Target, a PAS domain-containing protein from Alphaproteobacteria (possibly one domain of it): MSRRYHQSAAMEQVMHQIVKSFHDYWTSLKGEGDVPLFLDFNIAEVPTEAVPYLSLIQVEENPRRFKYRLAGTSIAAAYSEDISGKYLDELDMGGNQKRYLEDFNRVVDSRTTNNRQESYTLEDGTRYSFEGWLFPFVGLEGKVSRIVILAVDSYNRPTSAVPCFLSSLSK

Starting binder, an antibody Fv: VH: QITLKESGPTLVKPTQTLTLTCTVSGFSLTDRNVHWIRQPPGKALEWLGVITELDIKYYNAAFMSRLTITKDNSKNQVVLTMNNMDPVDTATYYCARDREGEAFFEYWGQGTLVTVSS VL: DIQMTQSPSSLSASVGDRVTITCKASQDIFNELAWYQQKPGKAPKLLIYDASTLQTGVPDRFSGSGYGTDFTFTISSLQPEDIATYFCQQTIRLPLTFGQGTKLEIK

Co-folded model of the target and the binder:
């Protein structure tokens, strides 16, 4: 007898705890400012449970573009060949590119975090859940220069560094 | 044309305070960050600190107790003050400008050698 | 603090040779690494940023690669004017830290 239905619900709680732990870290770096300095970000100080789900975006201006980067060699070996060093506007996102560009632009312009939650019921009846967060960081000039993506799913595995992975599960 | 130039004393006695001035041209200190970096003879560069376009200061913890960086935007000057100089502080001192808040340096002054000896 | 360790500390090569210098970070720095050239008595000159991106006006015989902790700087065909000391720098965290340098001489 499989108990996989209860595993999906339990994984959603784990997802929320992972998100909360990193959100608390990001908030701790903020100090008296509204957005943390990226030069204060230290992967060794990130809650260990969140590390596998992190991705890094570099924000460029004039023109504004978002360049994808990945953390760690083990995660990079699994996912980075397709997207490391690529711009968000160069990726095939299954029709979701405009939506994600809007999310990233909102984060840069508002200097606030962004989140997206999605749920599906797969063909076998399994509930699949996704929670994606964008965390802005500033450079020395005070402009948002980096965005950390935290993307977790109910399979509790490192999500590819592209938030649109889950969108490719649709029919 | 973007330039940075360090000026100040080249000889300082132990325990004295060093004051160096970086005079900039071709850009505004309200638009760019200026760092101080030193190089002891034959050794690696050491980052000392930065003053940002927003007048925020960050210092290397190893020097923080005796280091002050200030600026005067109207005079295009960034000033390094380092207290209690010791012979181990003998180095070439550079001011440098980063690239739009990225932590690497496109423009450097020529440097000034400061010798600390009795 | 992040320590940057270069290898070798000195290197002698002939004009036209391929030259390789390595830089190792004590922690994962992603691609946040710059390379500089410093000629005697002069300030450093930026050659490469983001590990592999060539600064404007730098000849394409210079290149960089790497990610994480292990980085490589290459001169594809050494020229006489390339006599210098070469430094890496991590750009990810304060205090900014530099490699001890590799002195390059021509035979």
């Amino acid at each position: 007898m499989s108990r996989r239905y209860h595993q999906s619900a339990a994984m959603e709680q784990v997802m929320h705890q992972i998100v909360k732990s990193f959100h608390d870290y990001w908030t701790s770096l903020k100090g008296e400012g509204d957005v943390p300095l990226f030069l204060d970000f230290n992967i060794a100080e990130v809650p260990t449970e969140a590390v596998p789900y992190l991705s890094l975006i570099q924000v460029e201006e004039n023109p504004r573009r978002f360049k994808y980067r990945l953390a760690g060699t083990s995660i990079a070996a699994a996912y980075s060949e397709d997207i490391s060093g690529k711009y968000l506007d160069e990726l095939d996102m299954g029709g979701n590119q405009k939506r994600y560009l809007e999310d990233f632009n909102r984060v840069v312009d508002s200097r606030t975090t962004n989140n997206r939650q999605e749920s599906y019921t797969l063909e076998d009846g399994t509930r699949y859940s996704f929670e994606g967060w964008l965390f802005p960081f500033v450079g020395l000039e005070g402009k948002v220069s980096r965005i950390v993506i935290l993307a977790v799913d109910s399979y509790n595995r490192p999500t590819s560094a592209v938030p649109c992975f889950l969108s490719s599960l649709s029919k | 044309q973007i330039t940075l130039k360090e000026s100040g004393p080249t000889l300082v006695k132990p325990t004295q305070t060093l004051t160096l001035t970086c005079t900039v041209s071709g850009f505004s200190l309200t638009d760019r960050n200026v760092h101080w970096i030193r190089q002891p003879p034959g050794k690696a560069l050491e980052w000392l600190g930065v003053i940002t376009e927003l007048d925020i200061k960050y210092y290397n913890a190893a020097f923080m107790s005796r280091l002050t960086i200030t600026k005067d935007n109207s005079k295009n000057q960034v000033v390094l003050t380092m207290n209690n100089m010791d012979p181990v502080d003998t180095a070439t001192y550079y001011c440098a400008r980063d690239r739009e808040g990225e932590a690497f340096f496109e423009y450097w002054g020529q440097g000034t050698l400061v010798t600390v000896s009795s | 603090d992040i320590q940057m360790t270069q290898s070798p500390s000195s290197l002698s090569a002939s004009v036209g040779d391929r030259v390789t210098i390595t830089c190792k970070a004590s922690q994962d720095i992603f691609n946040e690494l710059a390379w500089y050239q410093q000629k005697p008595g002069k300030a450093p000159k930026l050659l490469i940023y983001d590990a592999s991106t060539l600064q404007t006006g730098v000849p394409d015989r210079f290149s960089g690669s790497g990610y994480g902790t292990d980085f490589t700087f290459t001169i594809s065909s050494l020229q006489p004017e390339d006599i210098a000391t070469y430094f890496c720098q991590q750009t990810i965290r304060l205090p900014l830290t530099f490699g001890q340098g590799t002195k390059l001489e021509i035979k």

The site combined helix residues (F38, L39, I43), strand residues (L56, R69, L70, S145, R146) and loops containing L37, F41, N42 and L140 through V144. Binder residues are marked HC for heavy chain or LC for light chain, and unmarked residues belong to the target. Numbering is sequential along each chain. All structures and outcomes were computed predictions, judged at the interface, and none was measured.

## Variant 1: HC V50L

HC V50L enlarged a CDR-H2 valine that rested against L140. Relative to the running best, at this point the starting design, the change was predicted to be highly detrimental to binding. The variant could not be placed reliably on the target and was dropped. Leucine kept the hydrophobic character, so its extra length or different branching was probably the difficulty.

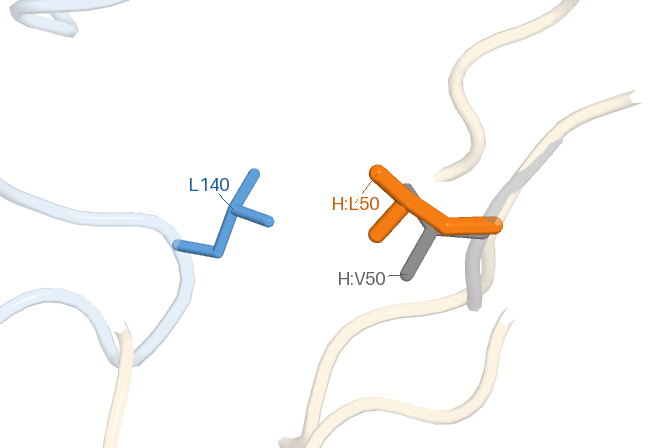
HC V50L near L140, overlaid on the earlier pose, with the old side chain gray, the new one orange and the target blue. Throughout, dashed lines are the polar contacts of just the one model drawn; the text goes by what most predictions agree on, which may be fewer bonds.

## Variant 2: LC R93K

LC R93K replaced a CDR-L3 arginine that lay against N42 and hydrogen-bonded to it. The prediction classed this variant as strongly affinity-reducing, and it was set aside. No dependable binding pose emerged. Since lysine is also positive, charge alone seemed insufficient, and the flat shape or hydrogen-bonding geometry of arginine's tip may have mattered.

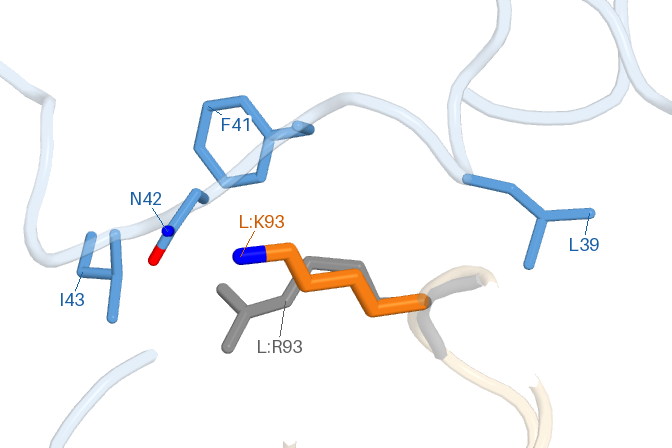
LC R93K, overlaid on the earlier pose, with L39, F41, N42 and I43.

## Variant 3: LC L94H

LC L94H altered a CDR-L3 leucine that packed against L39 and shared a backbone-to-backbone hydrogen bond with it. Predicted binding dropped steeply, so the leucine stayed. The variant's placement was uncertain. Histidine could in principle make the same backbone bond, which suggested that its polar ring was a poor partner for L39.

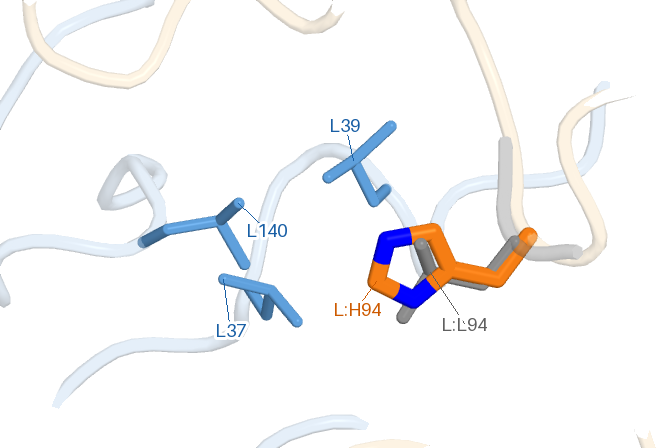
LC L94H with L37, L39 and L140.

## Variant 4: HC Y58F + HC D98A

HC Y58F removed the hydroxyl from a CDR-H2 tyrosine lying against L37 and L140, while HC D98A trimmed a CDR-H3 aspartate that grazed L140. Modelled against the target, the variant showed a large loss in affinity and was not kept. It gave no trustworthy pose, and the loss could have come from either change or both.

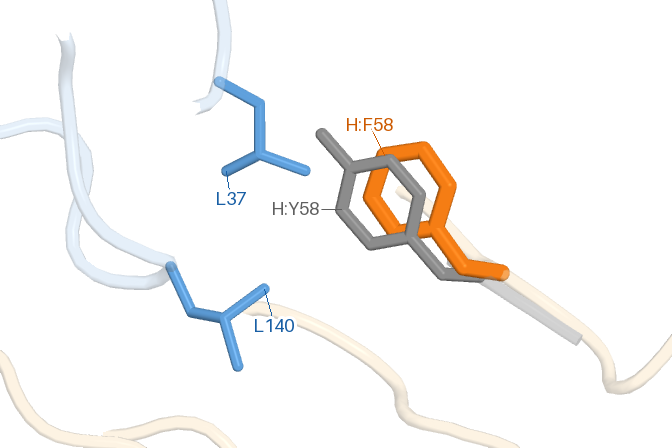
HC Y58F, overlaid on the earlier pose, with L37 and L140.

## Variant 5: LC F30Y + LC L94Y

LC F30Y added a hydroxyl to a CDR-L1 ring that contacted L56 and A71, and LC L94Y replaced the leucine paired with L39. The predicted interaction suffered badly, and neither change was retained. The complex was too uncertain to interpret. Both changes put larger, more polar groups at hydrophobic contacts, a plausible cost, though their effects could not be separated.

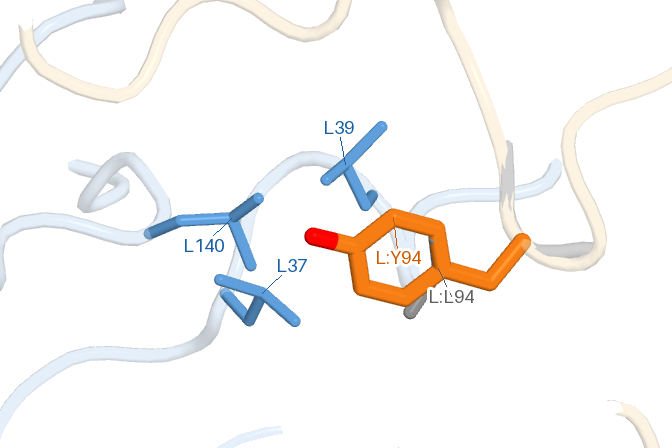
LC L94Y, overlaid on the earlier pose, with L37, L39 and L140.

## Variant 6: LC R93Y

LC R93Y put a tyrosine in place of the arginine that hydrogen-bonded to N42. Compared with the running best, it was predicted to be very harmful to binding and was discarded. No convincing pose was found. The bulky phenol may have been unable to place its hydrogen-bonding group suitably against this target loop.

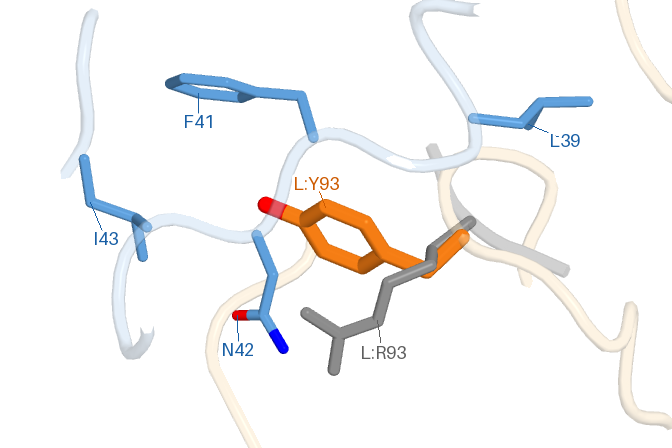
LC R93Y with L39, F41, N42 and I43.

## Variant 7: LC E32K

LC E32K reversed the charge of a CDR-L1 glutamate that formed salt bridges with R69 and R146. The change was computed to be severely affinity-reducing, and the starting design remained the running best. Although no reliable structure resulted, the likely reason was simple: lysine would forfeit the salt bridges and be repelled by the same arginines.

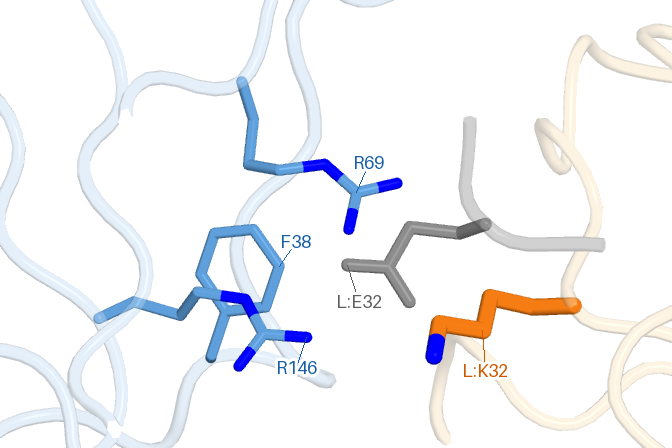
LC E32K with F38, R69 and R146.

## Variant 8: HC E53V

HC E53V replaced a CDR-H2 glutamate that sat against E141. Predicted binding rose, and the variant became the running best. Valine kept the contact with E141, and elsewhere the framework residue LC Y67 gained a hydrogen bond to the backbone of R69. The benefit probably came from preserving the packing while removing a negative charge next to a target carboxylate.

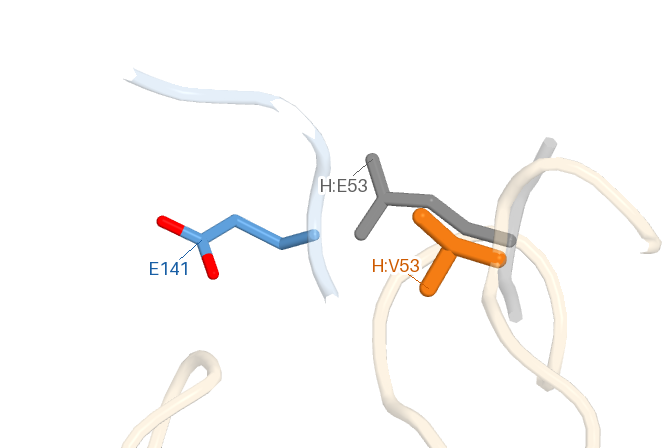
HC E53V with E141.

## Variant 9: HC G101N

HC G101N gave a side chain to a CDR-H3 glycine that only skimmed G139, L140 and E141. The result was a computed gain in affinity, and the change was carried forward. The asparagine lay against S145, and its backbone hydrogen-bonded to E141 and R146. HC E100 also came to rest on E141, while HC N33 lost its contact with L140 and LC Y67 its bond to R69. Replacing a flexible glycine may have steadied the loop in a shape that presented its backbone to the target.

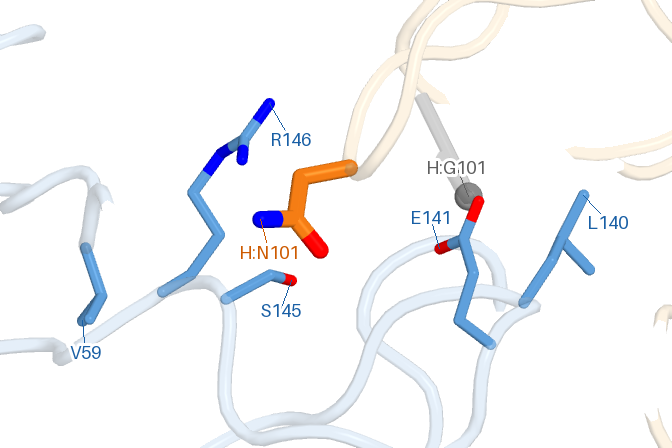
HC G101N with V59, L140, E141, S145 and R146.

## Variant 10: LC N31D

LC N31D changed a CDR-L1 asparagine that had hydrogen-bonded to R69 at the start but hardly reached it in the running best. The modelled interaction benefited, and the change was kept. Aspartate formed a salt bridge with R69. Because the two side chains are nearly the same size, the added charge was the likely cause.

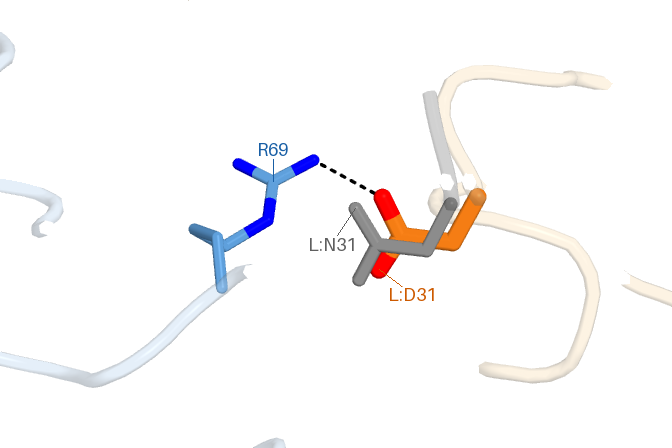
LC N31D with R69.

## Variant 11: HC A103T + LC F30L

HC A103T enlarged a CDR-H3 alanine that by now only brushed L39, and LC F30L replaced the phenylalanine then resting on L56 and L70. The pair was predicted to be beneficial for binding and gave the new running best. HC T103 packed against L39, while LC L30 met I43. Further contacts appeared between HC N33 and E141, LC D28 and I43, and LC D50 and R69, and HC E100 no longer lay on E141. A closer fit to the target's helical residues may have explained the gain, but neither change was tested alone.

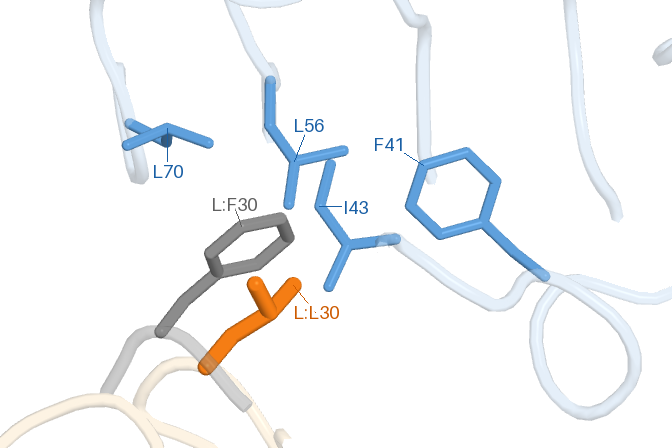
LC F30L with F41, I43, L56 and L70.

## Variant 12: HC D98L

HC D98L removed a CDR-H3 aspartate whose negative charge sat close to that of E141. The prediction classed it as affinity-reducing, so the aspartate stayed. Leucine found no consistent target contact. HC V50 and HC T52 lost their packing against L140, and HC N33 traded its hydrogen bond to E141 for one to the L140 backbone. HC N101 gained a bond to the V59 backbone, while HC R32 approached the similarly charged K143. The aspartate may have helped organize the heavy-chain loops, a role that outweighed its repulsion and was also consistent with variant 4.

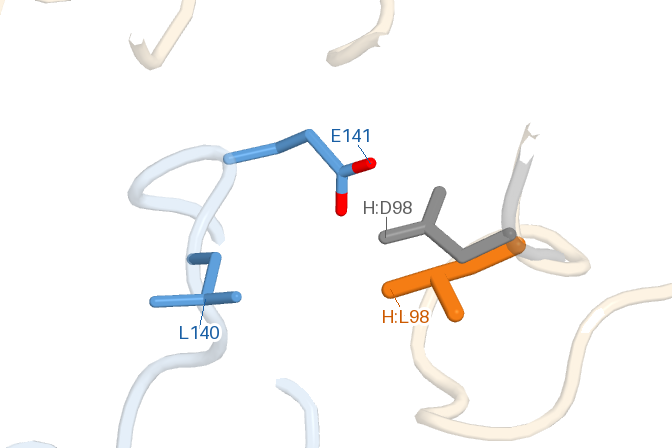
HC D98L with L140 and E141.

## Variant 13: HC N101R

HC N101R replaced the asparagine that touched S145 and bonded through its backbone to E141 and R146. Predicted binding stayed about level, and the running best was unchanged. Arginine formed a salt bridge with E61, packed against E61, K143 and S145, and hydrogen-bonded to the V144 backbone. Its own backbone still bonded to E141 but no longer to R146, and its charge lay near K143. Neighboring contacts also shifted, with HC N33 losing its hydrogen bond to E141. The gains and costs probably cancelled.

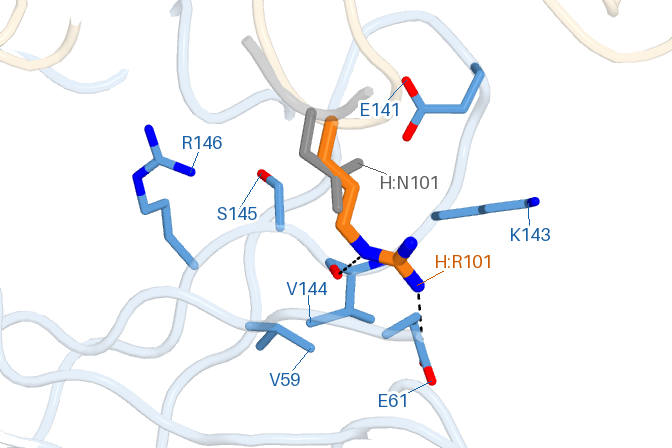
HC N101R with E61, E141, K143, V144, S145 and R146.

## Variant 14: LC R93H

LC R93H replaced the arginine that now hydrogen-bonded to the F41 backbone while resting on N42. The variant showed essentially no change in computed affinity and was not adopted. Histidine kept the N42 contact and bonded to the L39 backbone instead. A flat, nitrogen-bearing donor may have supplied what lysine and tyrosine could not, although those were tested in the starting design, which may have been less tolerant.

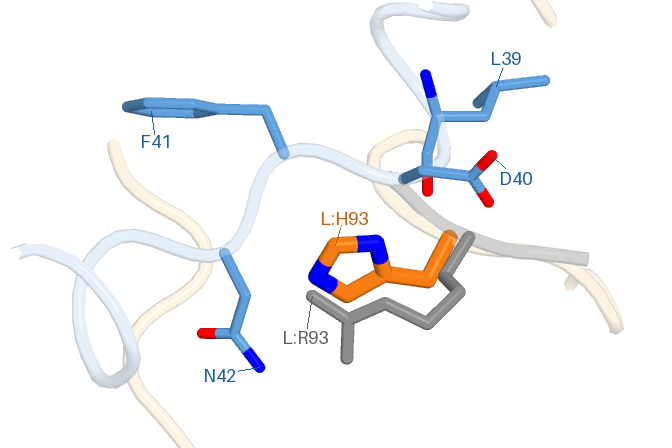
LC R93H with L39, D40, F41 and N42.

## The overall best

Variant 11 was the best design, with predicted binding far better than that of the start. It carried HC E53V + HC G101N + HC A103T + LC F30L + LC N31D.

Its sequence: VH: QITLKESGPTLVKPTQTLTLTCTVSGFSLTDRNVHWIRQPPGKALEWLGVITVLDIKYYNAAFMSRLTITKDNSKNQVVLTMNNMDPVDTATYYCARDRENETFFEYWGQGTLVTVSS VL: DIQMTQSPSSLSASVGDRVTITCKASQDILDELAWYQQKPGKAPKLLIYDASTLQTGVPDRFSGSGYGTDFTFTISSLQPEDIATYFCQQTIRLPLTFGQGTKLEIK

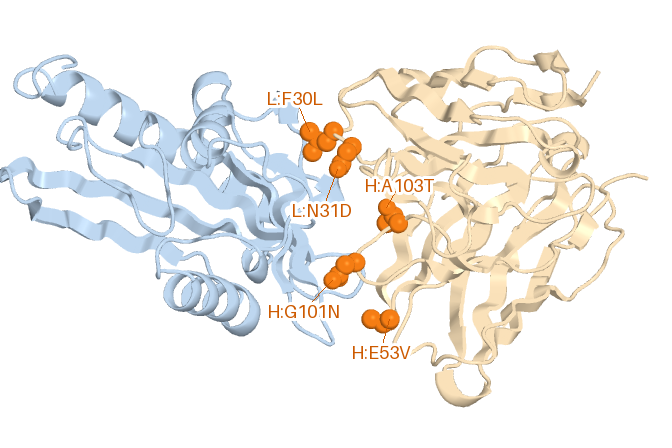
The whole final complex, with the target pale blue, the binder pale orange and the side chains that differ from the start as orange spheres.

## What the predictions favored

The predictions favored acidic side chains around the target's arginines, with LC D31, LC E32 and LC D50 facing R69, and LC E32 and HC E102 facing R146. Beside E141 they preferred neutral valine to glutamate at HC 53. At HC 101, asparagine and arginine served about equally, each touching S145 and offering its backbone to E141.

The hydrophobic contacts appeared sensitive to size and shape. The preferred arrangement had HC V50, HC T52 and HC Y58 around L140, LC L94 and HC T103 against L39, and LC L30 against I43, with the last two binder residues supported only as a pair. At LC 93, arginine or histidine could lie on N42 while hydrogen-bonding to nearby target backbone.

The predictions argued against positive charge at LC 32, leucine at HC 50, polar rings at LC 94, and lysine or tyrosine at LC 93. They also favored keeping aspartate at HC 98, despite its closeness to E141.